Student: Which surface of bacterial acyl carrier protein does this 92-residue minibinder cover?

The target sequence is MTSVRDCVKDYISENFLMGLKDTALTDDASFLDLGIIDSTGVIELIAFLEERYGIRVEDAEMTPENLDSLDAIEQFITRKTFRRASSMTA

The starting binder is SRRERREFAVARALRRLLEFDTREEMVREIIRGIEEEELTAGQALQFIRDFVNLLRQKGGSPEDAEYFERIYQAARAGESAEEIIEVLRAHL

Tutor: It covers a hydrophobic patch bordered by acidic side chains, mainly using its first helix, with help from its third. The structures and binding effects here are computed, and it would take experiments to confirm them.

Student: Each variant is compared with the reference, the best design so far. In binder helix 1, Val10 rests against target Ser39. What does Val10Gln do?

Tutor: Predicted binding is unchanged, so the starting design remains the reference. The glutamine only grazes Ser39, suggesting that this contact contributes little.

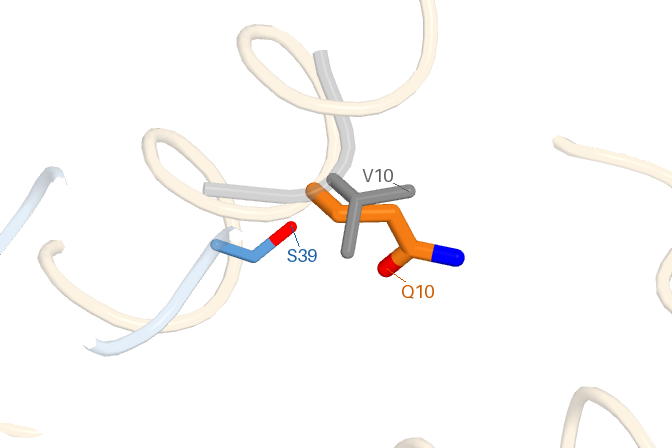
Val10Gln beside target Ser39, with the old side chain gray, the new one orange and target residues blue. Each close-up shows one of several predicted models, with close polar atoms joined by dashes; the text follows the consensus of the predictions, so the two can differ.

Student: Binder Phe8 sits among target Leu32, Val42, Met62, Thr63, Pro64, Leu67 and Asp68. What about Phe8Pro?

Tutor: That variant is predicted to bind far worse, and it has no reliable placement on the target. Proline probably leaves the ring's space empty and may also distort the helix.

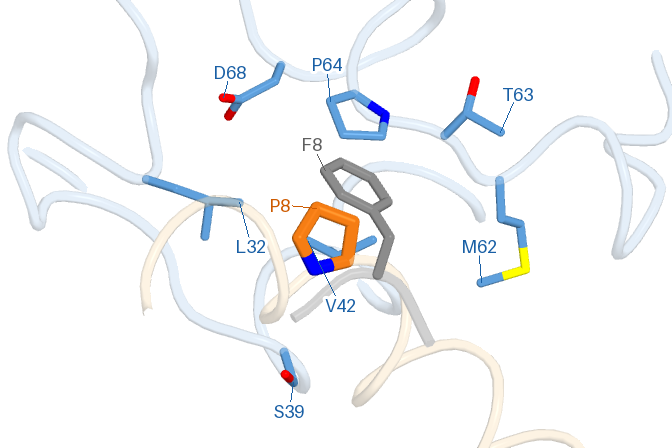
Phe8Pro overlaid on the reference pose, with target Leu32, Ser39, Val42, Met62, Thr63, Pro64 and Asp68.

Student: In binder helix 3, Asp50 just brushes target Thr40. How does Asp50Glu fare?

Tutor: The predicted effect is neutral. The longer acid skims target Ser39 and Thr40, apparently too lightly to matter.

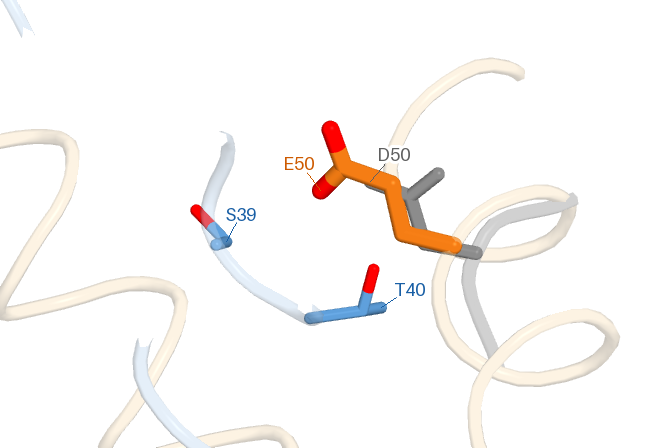
Asp50Glu with target Ser39 and Thr40.

Student: And Asp50Gln, which removes that charge beside target Thr40?

Tutor: Predicted binding is again unchanged. Glutamine makes the same glancing contacts as glutamate, so the charge seems dispensable. The reference keeps Asp50.

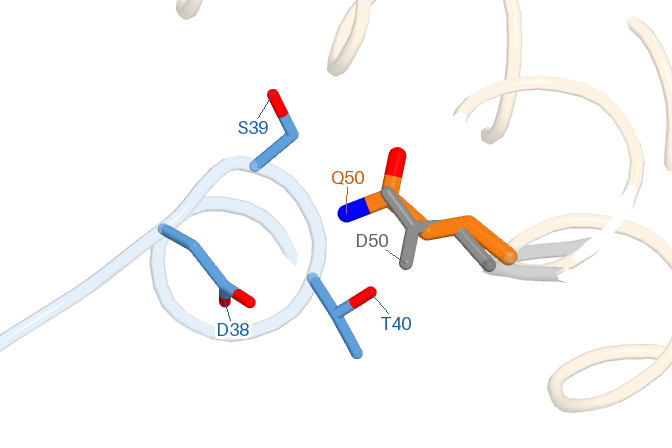
Asp50Gln with target Asp38, Ser39 and Thr40.

Student: Back in helix 1, Arg15 forms salt bridges with target Glu50 and Asp59 and a hydrogen bond to the backbone of Val57. What happens with Arg15Leu?

Tutor: Predicted binding is reduced. Leucine lies against target Ile43 and Met62, but that hydrophobic contact apparently cannot repay the loss of arginine's polar interactions.

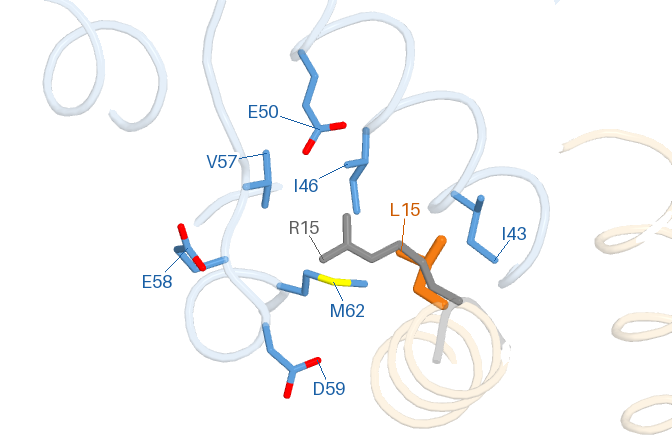
Arg15Leu with target Ile43, Ile46, Glu50, Val57, Glu58, Asp59 and Met62.

Student: Arg3, near the start of the same helix, has no lasting contact with the target. What does Arg3His do?

Tutor: It is predicted to bind better and becomes the reference. Histidine makes no steady contact either. Elsewhere, binder Glu4 loses its hydrogen bond to target Ser30, binder Arg5 its salt bridge to target Glu65, and binder Leu54 its contact with target Ile43. These changes do not explain the gain.

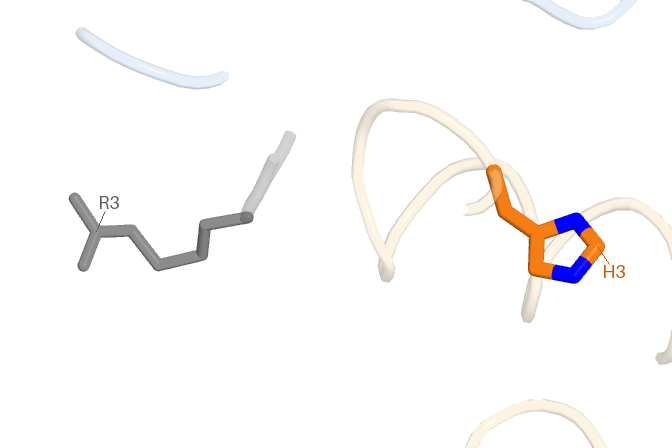
Arg3His, with the earlier binder overlaid on the new pose and no target residue near enough to draw.

Student: Binder Ala11 lies against target Ser39 and Val42. How about Ala11Gln?

Tutor: This substitution is predicted to destabilize the complex greatly. Glutamine keeps both contacts and adds a hydrogen bond to the Ser39 backbone. Other contacts appear too, but binder Glu7 loses a backbone hydrogen bond to that serine, and binder Val10 no longer touches it. The likely trouble is crowding in a space suited to alanine.

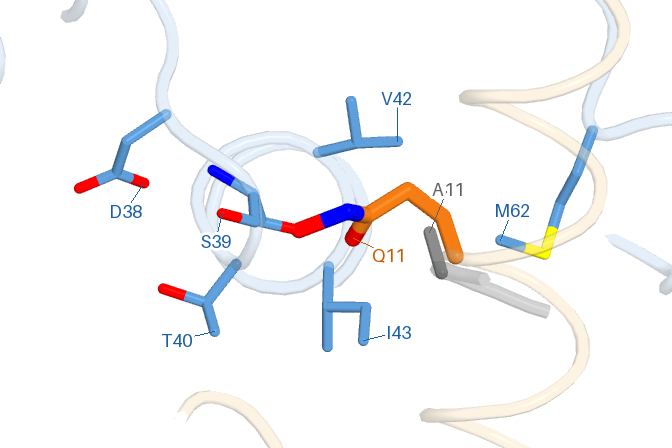
Ala11Gln with target Asp38, Ser39, Thr40, Val42, Ile43 and Met62.

Student: In the reference, binder Glu4 leans on target Pro64. What comes of Glu4Arg?

Tutor: Predicted binding is improved, and the substitution joins Arg3His in the reference. Arginine lies along target Leu32, Asp33 and Pro64 and forms a salt bridge with Asp68. A positive charge probably suits this acidic edge better than a negative one. In a binder loop, Lys58 also gains a salt bridge to target Glu44.

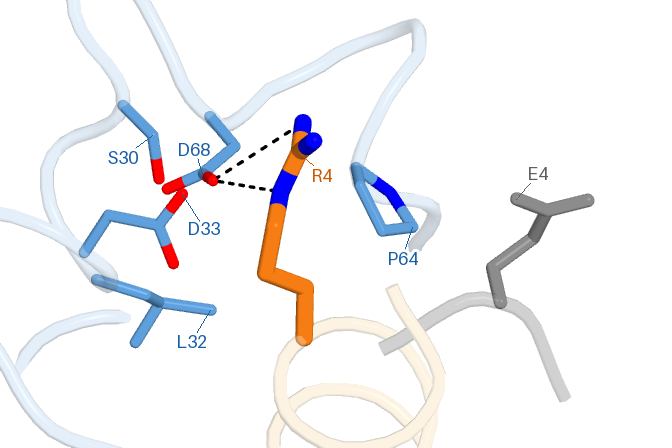
Glu4Arg, with the earlier binder overlaid on the new pose, beside target Ser30, Leu32, Asp33, Pro64 and Asp68.

Student: Suppose that arginine, with its packing and its bridge to target Asp68, becomes aromatic, as in Arg4Phe?

Tutor: The predicted effect is negative, so Arg4 stays. Phenylalanine finds no steady partner, the bridge from binder Lys58 disappears, and binder Glu7 loses a hydrogen bond to target Ser39. Bulk alone seems no substitute for a flexible, charged side chain.

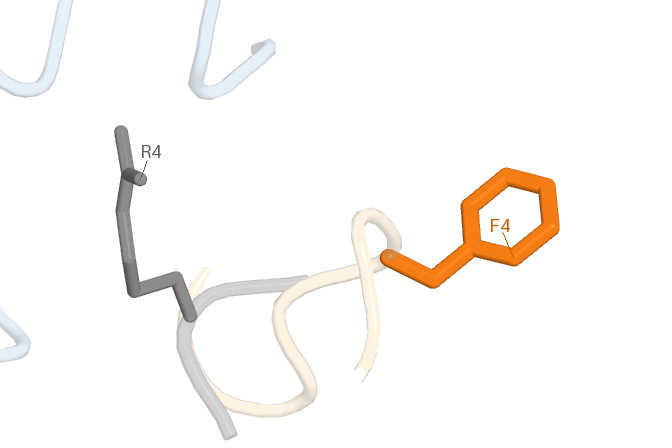
Arg4Phe, with the earlier binder overlaid on the new pose and no target residue near enough to draw.

Student: What does Phe8Lys do, replacing the ring that sits by target Leu32, Val42 and Met62?

Tutor: Predicted binding is sharply reduced, and no dependable bound arrangement emerges. Burying a charge among those hydrophobic residues is probably costly.

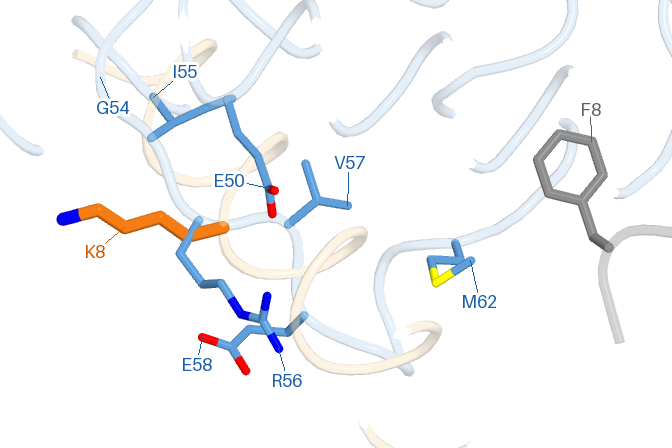
Phe8Lys overlaid on the reference pose, with target Glu50, Gly54, Ile55, Arg56, Val57, Glu58 and Met62.

Student: That ring also touches target Asp68. What about Phe8Arg?

Tutor: It too is predicted to bind far worse, with its position on the target uncertain. A nearby acid apparently cannot compensate for losing the ring's packing.

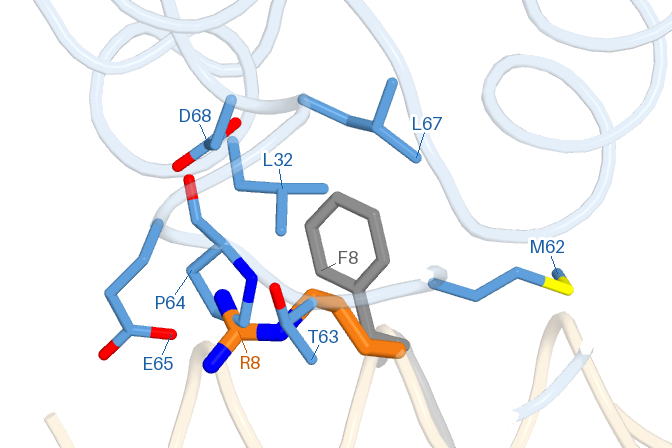
Phe8Arg overlaid on the reference pose, with target Leu32, Met62, Thr63, Pro64, Glu65, Leu67 and Asp68.

Student: Arg16, on binder helix 1, has a salt bridge to target Asp59. How does Arg16Met compare?

Tutor: Predicted binding is unchanged, and the reference keeps arginine. Methionine makes no persistent contact. The bridge may be expendable because binder Arg15 also pairs with that aspartate.

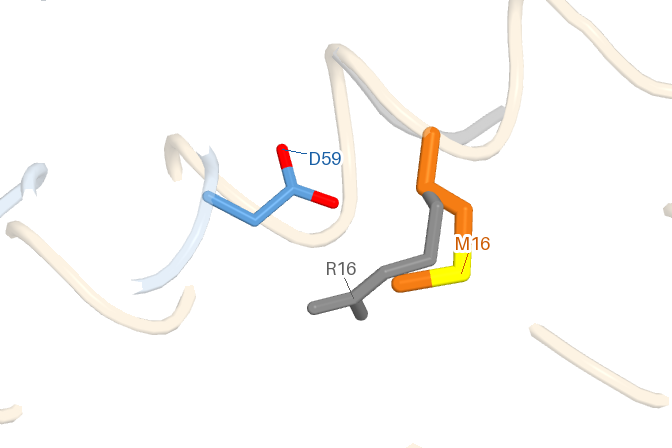
Arg16Met with target Asp59.

Student: One turn earlier, Arg12 lies against target Asp59 and Met62 and hydrogen-bonds to the Met62 backbone. What follows from Arg12Trp?

Tutor: The predicted effect is strongly negative. Tryptophan retains only the packing against Met62. Binder Arg16 and Lys58 lose their salt bridges, and binder Asp50 loses its packing against target Thr40. The rigid ring may shift the binder as well as forfeiting the hydrogen bond.

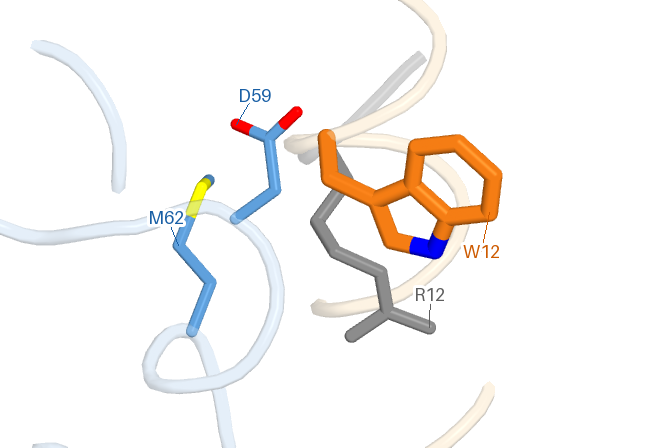
Arg12Trp with target Asp59 and Met62.

Student: Leu14, on the same binder helix, touches target Ile43. What does Leu14Phe do?

Tutor: Predicted binding is greatly reduced. The ring still meets Ile43, while binder Arg16 gains packing against target Asp59 and binder Asp50 loses it against target Thr40. Those small shifts hardly explain the drop, though the ring may be too bulky here.

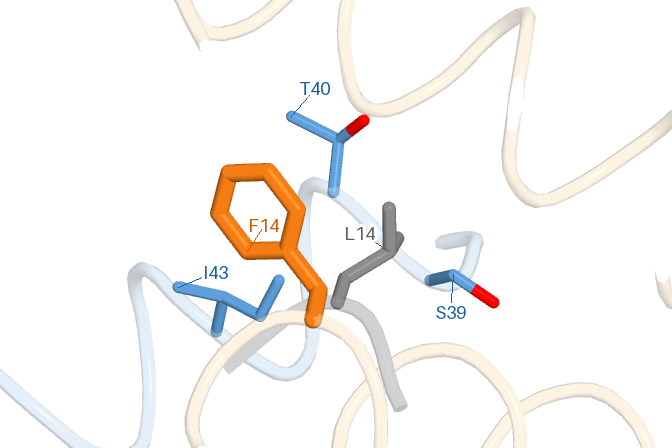
Leu14Phe with target Ser39, Thr40 and Ile43.

Student: And Leu14Val, with a smaller side chain facing target Ile43?

Tutor: It is predicted to bind worse, though less severely. Valine still reaches Ile43, and binder Ala11 and Asp50 gain contacts, but binder Glu7 loses its hydrogen bonds to target Ser39 and binder Lys58 its salt bridge. Leucine's size and shape seem to fit better than either alternative.

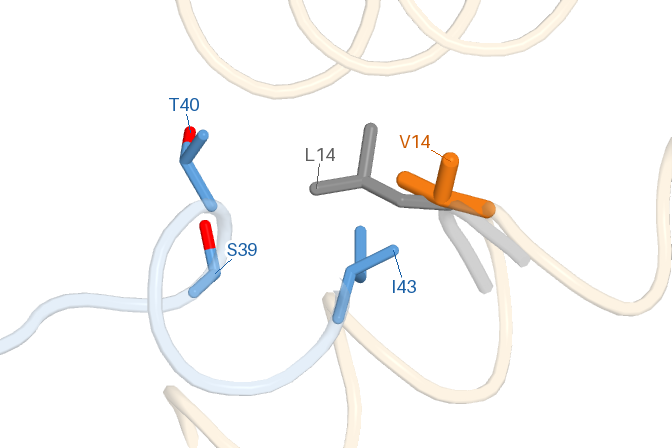
Leu14Val with target Ser39, Thr40 and Ile43.

Student: Gln46, in binder helix 3, has no regular partner on the target. What happens with Gln46Lys?

Tutor: The substitution is predicted to stabilize the complex, and it enters the reference. Lysine lies against target Asp38 and forms a salt bridge with it, which probably accounts for the gain.

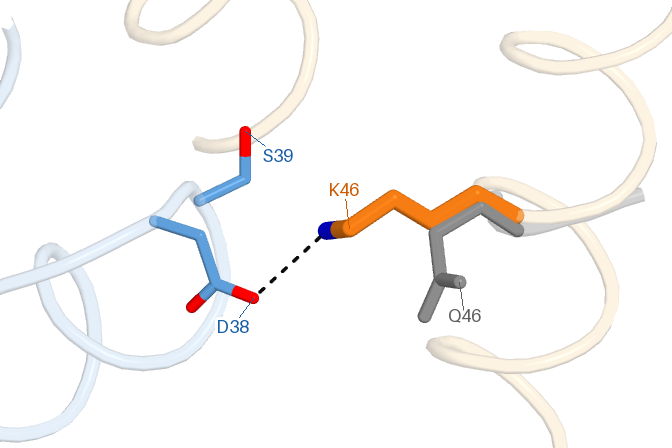
Gln46Lys with target Asp38 and Ser39.

Student: How about Phe8His, changing the kind of ring among target Leu32, Val42, Met62 and their neighbors?

Tutor: Predicted binding is greatly reduced, and the binder cannot be placed with confidence. Histidine is smaller and more polar, so aromatic character alone appears insufficient.

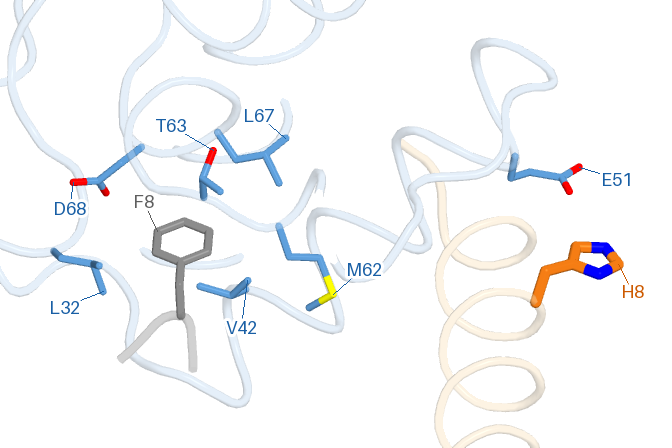
Phe8His overlaid on the reference pose, with target Leu32, Val42, Glu51, Met62, Thr63, Leu67 and Asp68.

Student: Which design comes out best overall?

Tutor: The one carrying Arg3His, Glu4Arg and Gln46Lys. It is predicted to bind far better than the start, and its interface is modelled with confidence.

Its sequence is SRHRRREFAVARALRRLLEFDTREEMVREIIRGIEEEELTAGQALKFIRDFVNLLRQKGGSPEDAEYFERIYQAARAGESAEEIIEVLRAHL

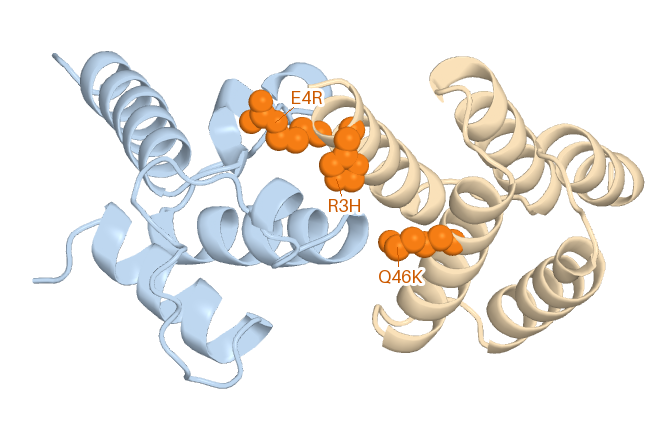
The final complex, with the target pale blue, the binder pale orange and the side chains that differ from the start as orange spheres.

Student: So what does this target want from a binder?

Tutor: The predictions favor a closely fitted hydrophobic center on binder helix 1: phenylalanine at position 8, a small alanine at 11 and leucine at 14. Around it they favor long, positive side chains. Binder Arg12 reaches the backbone of target Met62, binder Arg15 pairs with target Glu50 and Asp59, and binder Arg4 and Lys46 pair with target Asp68 and Asp38, respectively.

Positive charge is not favored everywhere on the binder. Histidine is preferred to arginine at position 3, for unclear reasons, and position 16, like 10 and 50, tolerates what is tried there. The predictions argue against proline or polar residues at 8, extra bulk at 11, phenylalanine or valine at 14, and trading the arginines at 4, 12 and 15 for hydrophobic side chains.